# Designing a minibinder against Armadillo repeat-containing X-linked protein 1

The target is Armadillo repeat-containing X-linked protein 1 from Ursidae, possibly a single domain of it.

Target sequence: MGRTREAGCVAAGVVIGAGACYCVYRLTWGRDENFFALLFLGNYFTKIQIMKLIINFTENPAMTRELVSCKVPSELISLFNKEWDREILLNILTLFENINDNIKNEGLASSKKEFSRSSLFFLFKESGVCVKKIKALANHNDLVVKVKVLKVLTKL

Starting binder: MKKEKKEEKIKEKISAFESTKKQFKEAYNKLIEAFENSKNEEEKEEAIEDLVILTIVFLLLLIRILRALD

Folding the sequences together gives this model.
Amino acid sequence: MGRTREAGCVAAGVVIGAGACYCVYRLTWGRDENFFALLFLGNYFTKIQIMKLIINFTENPAMTRELVSCKVPSELISLFNKEWDREILLNILTLFENINDNIKNEGLASSKKEFSRSSLFFLFKESGVCVKKIKALANHNDLVVKVKVLKVLTKL
Amino acid sequence: MKKEKKEEKIKEKISAFESTKKQFKEAYNKLIEAFENSKNEEEKEEAIEDLVILTIVFLLLLIRILRALD
Repeated sequence: MGRTREAGCVAAGVVIGAGACYCVYRLTWGRDENFFALLFLGNYFTKIQIMKLIINFTENPAMTRELVSCKVPSELISLFNKEWDREILLNILTLFENINDNIKNEGLASSKKEFSRSSLFFLFKESGVCVKKIKALANHNDLVVKVKVLKVLTKL
Repeated sequence: MKKEKKEEKIKEKISAFESTKKQFKEAYNKLIEAFENSKNEEEKEEAIEDLVILTIVFLLLLIRILRALD
């Protein structure tokens, strides 16, 4: 008899891959992707994995320009929420600490006209709201979070 | 000097790709483990959804790397 199990496994892999490609196509329509919004779709574990991927991306300063040019929803500031646990908050703070360091290292601080008003760069460096939200986390109950917040604030 | 700087940035972008791929594999394996350990259909569907979301993020990061190489 035929071996249909292998054909089924290949078909499932193709459907998952095609679905992902279609979603990427829709999200990158006209180069206007907003993949930070995916953080609001995933559960706790997925949020951490997405954060780790993006943090890893920021470890190479050459990728900073590409990251900060991403269109972001204004709701992104809700990621600085004291109700998140330690791991999420530390990842978010590390991400923005890396972005800030890399903006300085790549000389992007004077390039604000290069980035649209809907970009991560504008939200982080121009709006003032991110700094305000990070300052509010200095009152956090977790000492590890507080120490990280203070470290980040000294760099801003 | 300018050529060396450009070559270093290209190497950094290739390194970013390899590191991102490694992190994606680690996250993917953890989600596969969650799928294999799931107790009911709802948990299996959640693990598949998370795999799709993670894959989308990875592909978007790859696109950013490719755009930076141009």

All structures and effects on binding are computed predictions, untested by experiment.

## Trial 1: L31F

Q: Which word fits the L31F variant's predicted binding, stronger or weaker?

A: Neither; it about equals the starting design, which remains our baseline. Leu31, in the binder's first helix, rests against target Phe45. Phenylalanine keeps that contact and also reaches target Gln49, so the ring fits but brings no evident benefit.

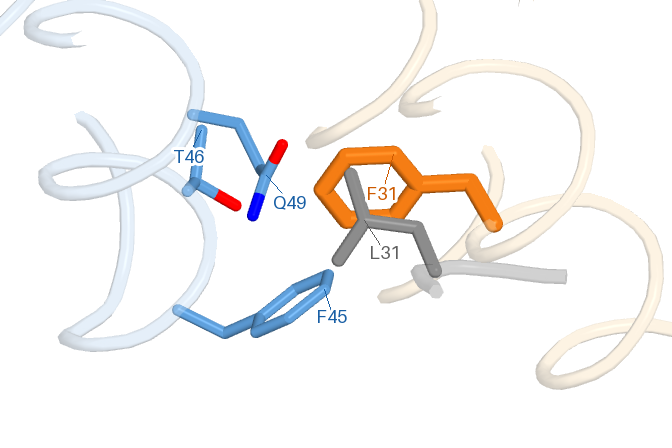
L31F beside target Phe45, Thr46 and Gln49, with the old side chain gray, the new one orange and target residues blue. Here and below, any dashes link polar atoms that lie close in one sampled model; the text counts only contacts that most of the models share.

## Trial 2: L61Y

Q: Is L61Y expected to weaken or strengthen the binder's grip?

A: To weaken it, so leucine stays. Leu61, in the binder's second helix, nestles among target Phe35, Leu53 and Phe57. With tyrosine, no reliable bound arrangement emerges. A larger ring bearing a hydroxyl probably suits this oily patch poorly.

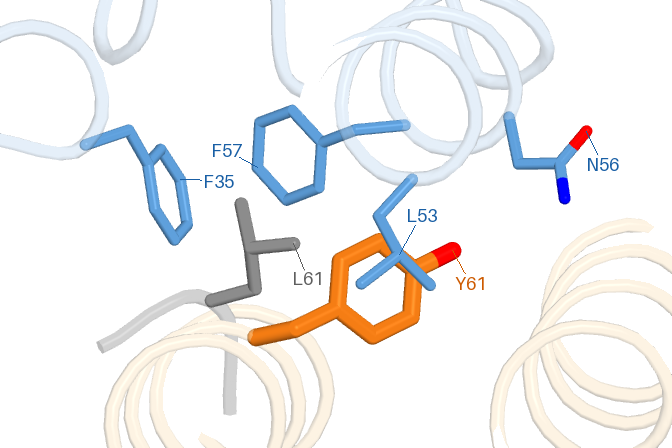
L61Y with target Phe35, Leu53, Asn56 and Phe57.

## Trial 3: D50H, I53H, I56M

Q: Would D50H, I53H and I56M together be predicted to mature affinity?

A: No, they erode it, and the baseline stands. In the second helix, binder Asp50 hydrogen-bonds to target Asn43 and Thr46, Ile53 touches target Leu38 and Leu41, and Ile56 meets target Ala20, Cys23 and Leu38. The variant's placement is uncertain. Histidines may disturb both the polar anchor and the greasy packing, but no single mutation can be blamed.

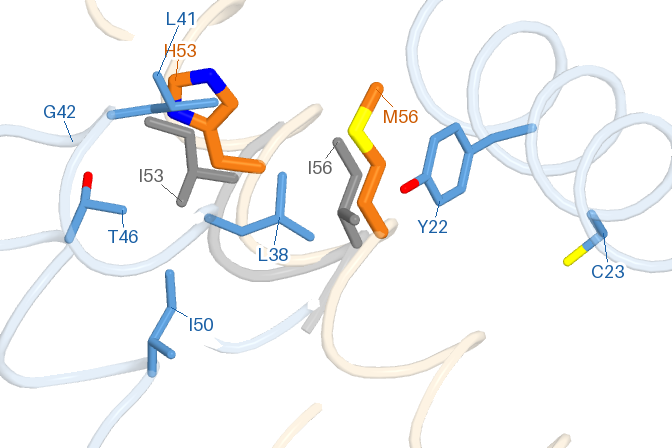
I56M and I53H near target Cys23, Leu38, Leu41 and Ile50.

## Trial 4: R67N

Q: Does R67N leave the modelled affinity intact?

A: Yes, with no clear gain, so we keep arginine. Binder Arg67, late in the second helix, forms a salt bridge with target Glu33 but sits near the positive target Arg31. Asparagine only grazes target Glu66. Losing an attraction and a repulsion together may roughly cancel out.

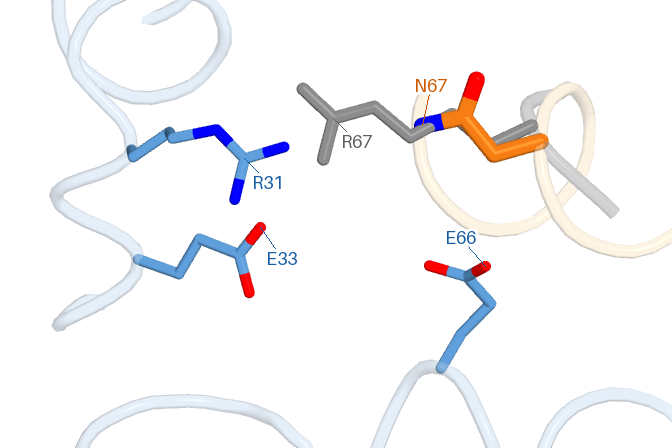
R67N with target Arg31, Glu33 and Glu66.

## Trial 5: T20S, L59M, R64H

Q: What is the computed verdict on T20S, L59M and R64H?

A: Indifferent, and the baseline is unchanged. Binder position 20 trades packing against target Leu53 for a hydrogen bond to Asn56. Met59 gives up leucine's contacts with target Ala20 and Val24. His64 loses arginine's salt bridge to target Glu33, but touches Phe57 and hydrogen-bonds to Glu66. Gains may be masking losses.

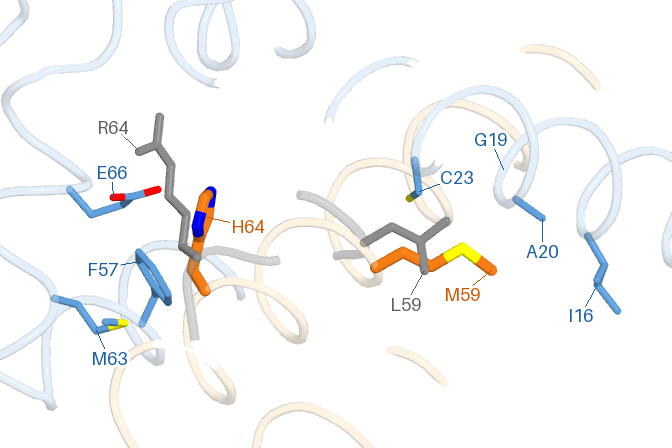
R64H and L59M with target residues including Ala20, Phe57 and Glu66.

## Trial 6: F24V

Q: Does F24V reduce predicted binding?

A: Yes, so phenylalanine stays. Phe24, in the binder's first helix, only brushes target Leu53, yet the valine variant finds no dependable position on the target. So faint a contact hardly explains this. Perhaps the ring supports the packing between the binder's own helices.

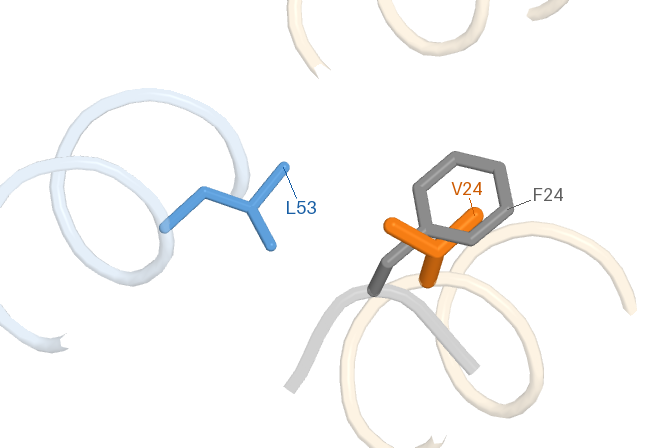
F24V beside target Leu53.

## Trial 7: I56V

Q: Stronger or weaker: which describes the modelled binding of I56V?

A: Much stronger, and this becomes the baseline. Binder Val56 keeps isoleucine's contacts with target Ala20, Cys23 and Leu38 and adds Val24. In the first helix, binder Tyr28 now reaches target Ile16 and binder Phe35 reaches target Ala12, while contacts near target Asn60 and Met63 loosen.

Valine is just as branched as isoleucine but one carbon smaller. The likely lesson is that trimming a snug hydrophobic side chain lets the surrounding surfaces settle together.

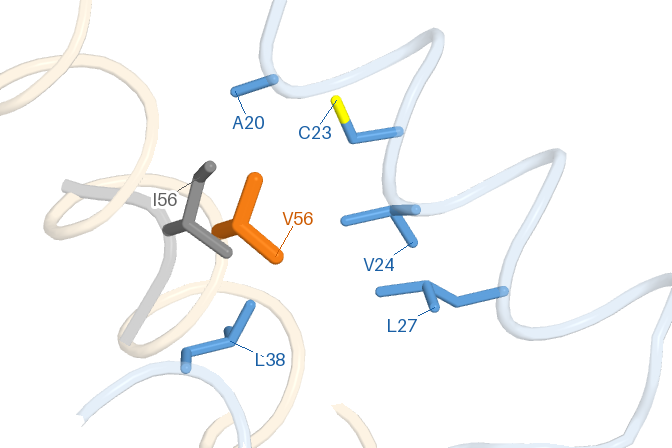
I56V among target Ala20, Cys23, Val24, Leu27 and Leu38.

## Trial 8: L59V

Q: Should we expect L59V to loosen or tighten the grip?

A: To loosen it greatly, so Leu59 stays. This second-helix leucine lies against target Ala20 and Val24. Valine meets target Tyr22 instead, as the binder shifts and sheds contacts with target Ala12 and Ile16. Methionine also lost the leucine's contacts in trial 5, without net harm in that combination, so the trouble may be the shift that accompanies a short, branched side chain.

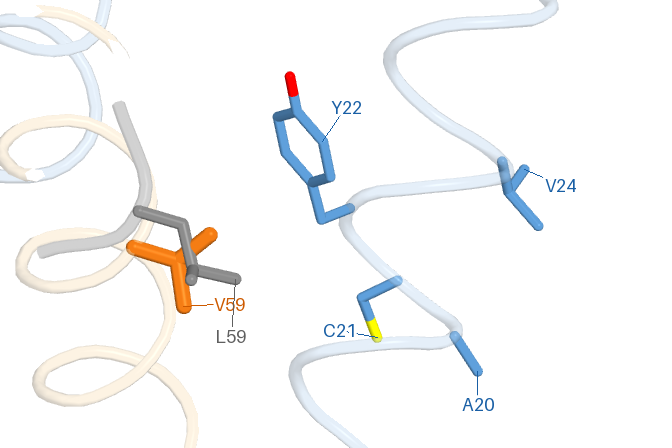
L59V with target Ala20, Cys21, Tyr22 and Val24.

## Trial 9: S15N, I48F, F58W

Q: Do S15N, I48F and F58W count as affinity-maturing in the prediction?

A: No, they erode affinity, and we drop them. Binder Ser15 has no lasting target contact, and asparagine just skims target Asn60. Binder Ile48 touches target Ala12 and Ile16, whereas phenylalanine meets Val15 and Ile16. Binder Trp58 loses phenylalanine's faint contact with target Leu53. The extra bulk may fit poorly, though we cannot say at which position.

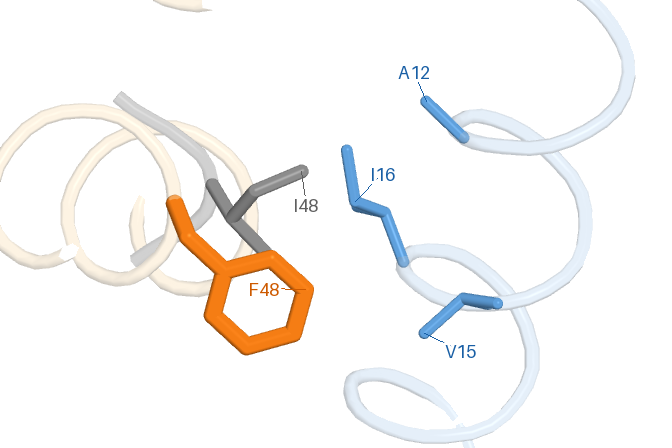
I48F with target Ala12, Val15 and Ile16.

## Trial 10: A16H, R64K, A68K

Q: Is the computed affinity the same after A16H, R64K and A68K?

A: No, it increases, and all three join the baseline. Binder position 16 moves from target Met63 to Asn60. Lys64 rests on target Phe57, giving up arginine's contact with Cys70 and its salt bridge, which in the outgoing baseline is to Glu66. Lys68 keeps alanine's packing against target Met63 and Glu66 and takes over that bridge. Lysine's hydrocarbon stem and charged tip plausibly suit this mixed surface, but the credit belongs to the set.

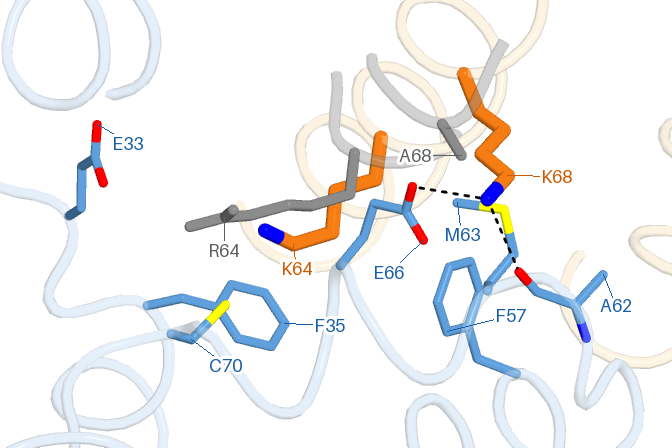
R64K and A68K near target Glu33, Phe57, Met63 and Glu66.

## Trial 11: A27N, L31F, I32R

Q: What verdict does the prediction give on A27N, L31F and I32R?

A: Very unfavorable, with much weaker binding, so none is kept. In the first helix, binder Asn27 adds a backbone hydrogen bond to alanine's contact with target Gln49. Phe31 spreads from target Phe45 to Thr46 and Gln49, while Arg32 loses isoleucine's light touch on target Ile16. Binder Gln23 also loses its hydrogen bond to Gln49. L31F alone was neutral on an earlier baseline, so suspicion falls on the other two or on the combination.

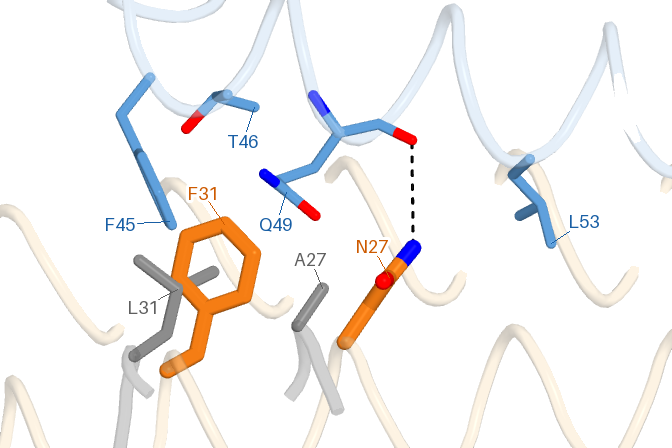
L31F and A27N with target Phe45, Thr46, Gln49 and Leu53.

## Trial 12: Q23R

Q: Is Q23R predicted to reduce binding?

A: No, it increases it, giving a new baseline. Gln23, in the binder's first helix, hydrogen-bonds to target Gln49 and lies against Lys52 and Leu53. Arginine preserves all this and extends to target Asn56. Binder His16 also gains a hydrogen bond to the backbone of target Phe57. The longer reach apparently outweighs placing a positive charge near target Lys52.

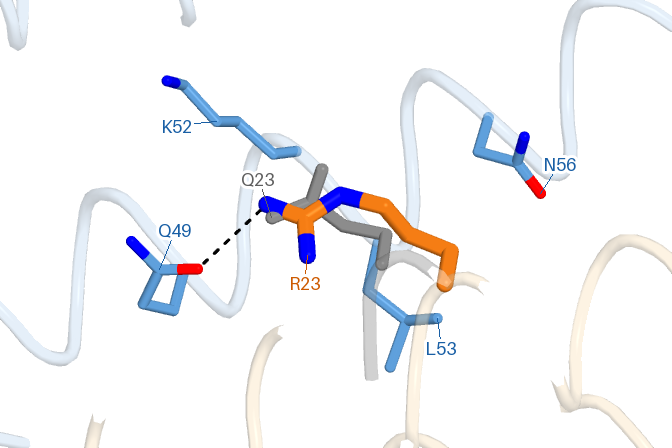
Q23R with target Gln49, Lys52, Leu53 and Asn56.

## Trial 13: E36M

Q: Would you call the E36M variant's predicted binding stronger or weaker?

A: Far weaker, so glutamate stays. Binder Glu36, late in the first helix, lightly touches target Arg5 and Cys9, whereas methionine leans on target Glu6. Farther away, binder Val57 loses target Leu53 and Ile54. Removing a negative charge near Arg5 could matter, but these contacts do not fully account for so large a drop.

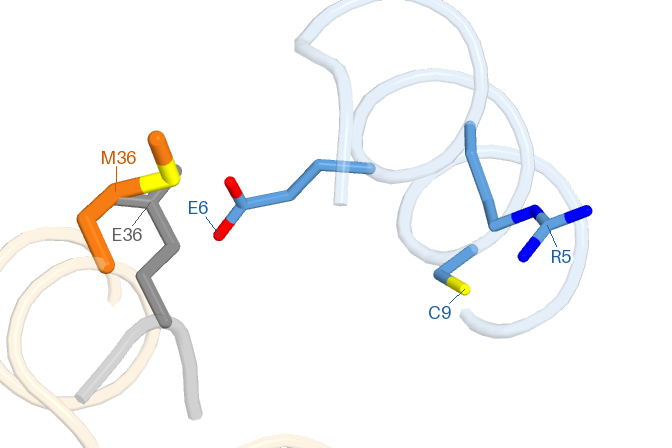
E36M with target Arg5, Glu6 and Cys9.

## Trial 14: E12S

Q: Does E12S weaken or strengthen the modelled grip?

A: Neither; it is essentially unchanged, and so is the baseline. Binder Glu12, in the first helix, grazes target loop residues Asn60 and Ala62, and serine grazes only Asn60. Neither length nor charge seems to count for much at this fringe.

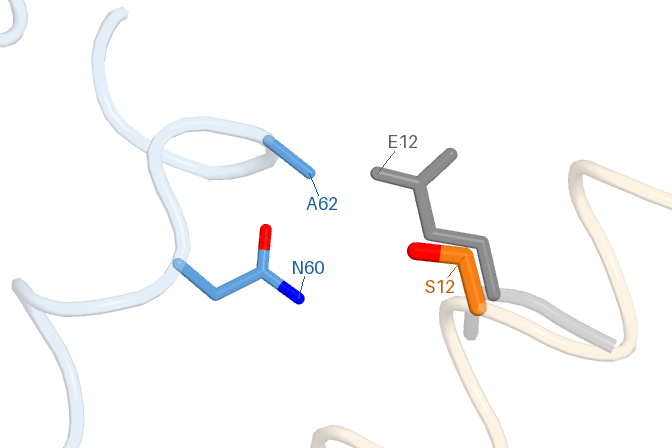
E12S beside target Asn60 and Ala62.

## Trial 15: V52M, K64V, I65Y

Q: Are V52M, K64V and I65Y expected to mature affinity?

A: No, they erode it and are set aside. Binder Met52 keeps valine's contacts with target Ile16 and Gly19 but swaps Ala20 for Val15. In the current baseline, binder Lys64 bridges to target Glu33, which valine cannot do. Binder Tyr65 adds target Met63 to isoleucine's contact with Phe57. The missing bridge is an uncertain culprit, since trial 5 lost it with no net cost, and binder Arg23 also loses its hydrogen bond to target Gln49.

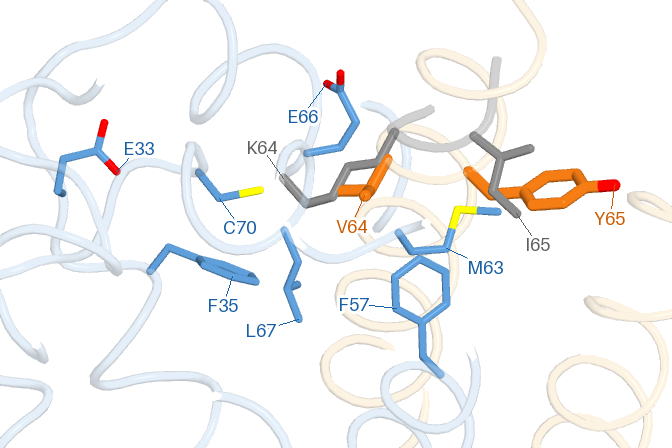
K64V and I65Y near target Glu33, Phe57, Met63 and Glu66.

## Trial 16: L69I

Q: Does predicted affinity survive L69I intact?

A: Yes, it is about level, and we retain leucine. Binder position 69 lies in the tail beyond the second helix, where neither side chain makes lasting contact with the target. A swap between similar residues there probably has little to disturb.

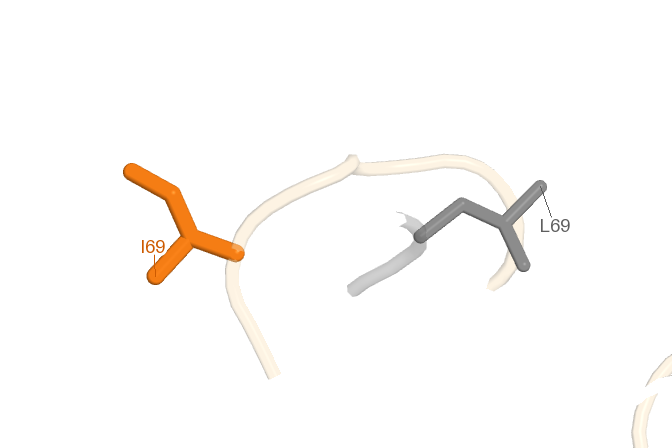
L69I, with the old binder overlaid on the new pose and no target residue near enough to draw.

## Trial 17: H16Y, E36D, L60Q

Q: What is the modelled verdict on H16Y, E36D and L60Q?

A: Strongly unfavorable, so the baseline holds. Binder Tyr16 replaces histidine's hydrogen bond to the target Phe57 backbone with bonds to the backbone of Asn60, Ala62 and Met63. Binder Asp36 falls short of target Arg5 and Cys9. Binder Gln60 keeps target Phe35 but loses leucine's contact with Val24, and binder Val56 loses target Ala20 and Val24. A polar amide in this oily core is a plausible cause, though the mutations are not separated.

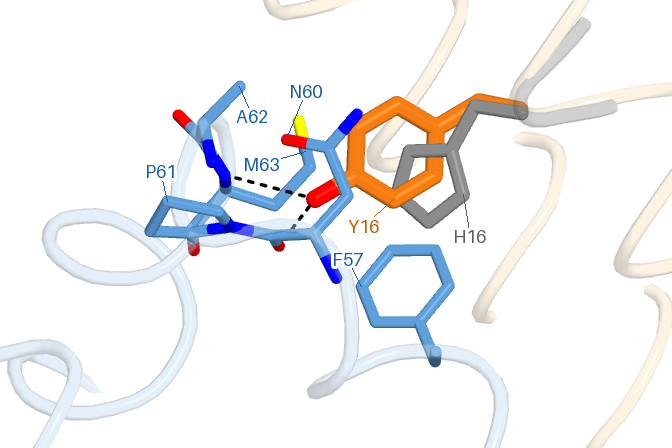
H16Y with target Phe57, Asn60, Pro61, Ala62 and Met63.

## Trial 18: A27S

Q: Does A27S lower computed binding?

A: No, binding holds without improving, so alanine stays. Binder Ala27 sits against target Gln49, and serine adds a hydrogen bond to it. That bond may merely replace one that each partner would make with water.

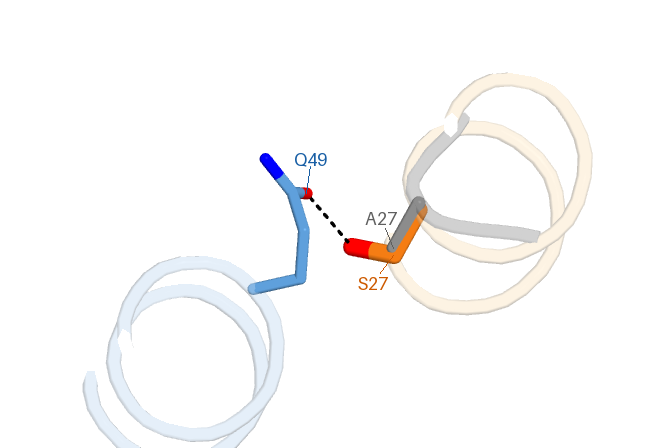
A27S beside target Gln49.

## The best design and what the target favors

The best design carries A16H, Q23R, I56V, R64K and A68K. It is predicted to bind far better than the starting design, with a confidently modelled interface.

Final sequence: MKKEKKEEKIKEKISHFESTKKRFKEAYNKLIEAFENSKNEEEKEEAIEDLVILTVVFLLLLIKILRKLD

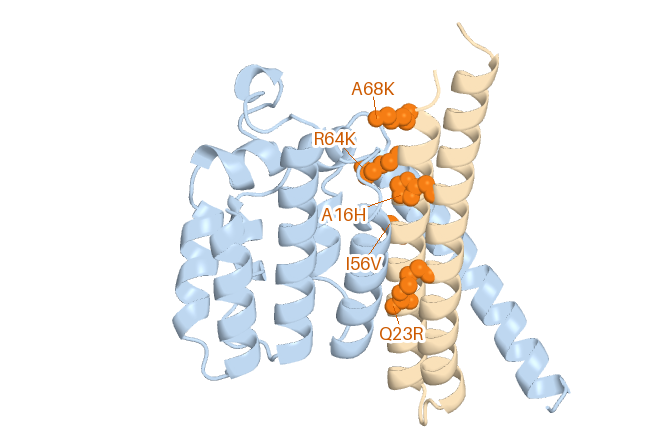
The final complex, with the target pale blue, the binder pale orange and side chains that differ from the start as orange spheres.

The predictions favor an aliphatic core on the binder's second helix. Val52, Val56 and Leu59 cover the target helix from Ile16 to Val24, while Val57, Leu60, Leu61 and Ile65 between them meet target Phe35, Leu38, Leu53 and Phe57. Size matters position by position: valine is strongly preferred to isoleucine at 56, but leucine to valine at 59.

Around that core, the models favor polar side chains that can also pack. Binder Arg23 spans target Gln49 to Asn56, and binder Asp50 hydrogen-bonds to target Asn43 and Thr46. Binder His16, Lys64 and Lys68, supported only as a set, engage the target's Phe57 backbone, Glu33 and Glu66, respectively. Binder Phe24 and Glu36 are worth keeping despite their modest contacts, while positions 12, 27, 67 and 69 tolerate the single mutations E12S, A27S, R67N and L69I.

The predictions argue against tyrosine at 61 and, less certainly, against other bulky or polar replacements in the core. They also give little reason to chase extra hydrogen bonds at the rim, especially if the hydrophobic packing loosens in exchange.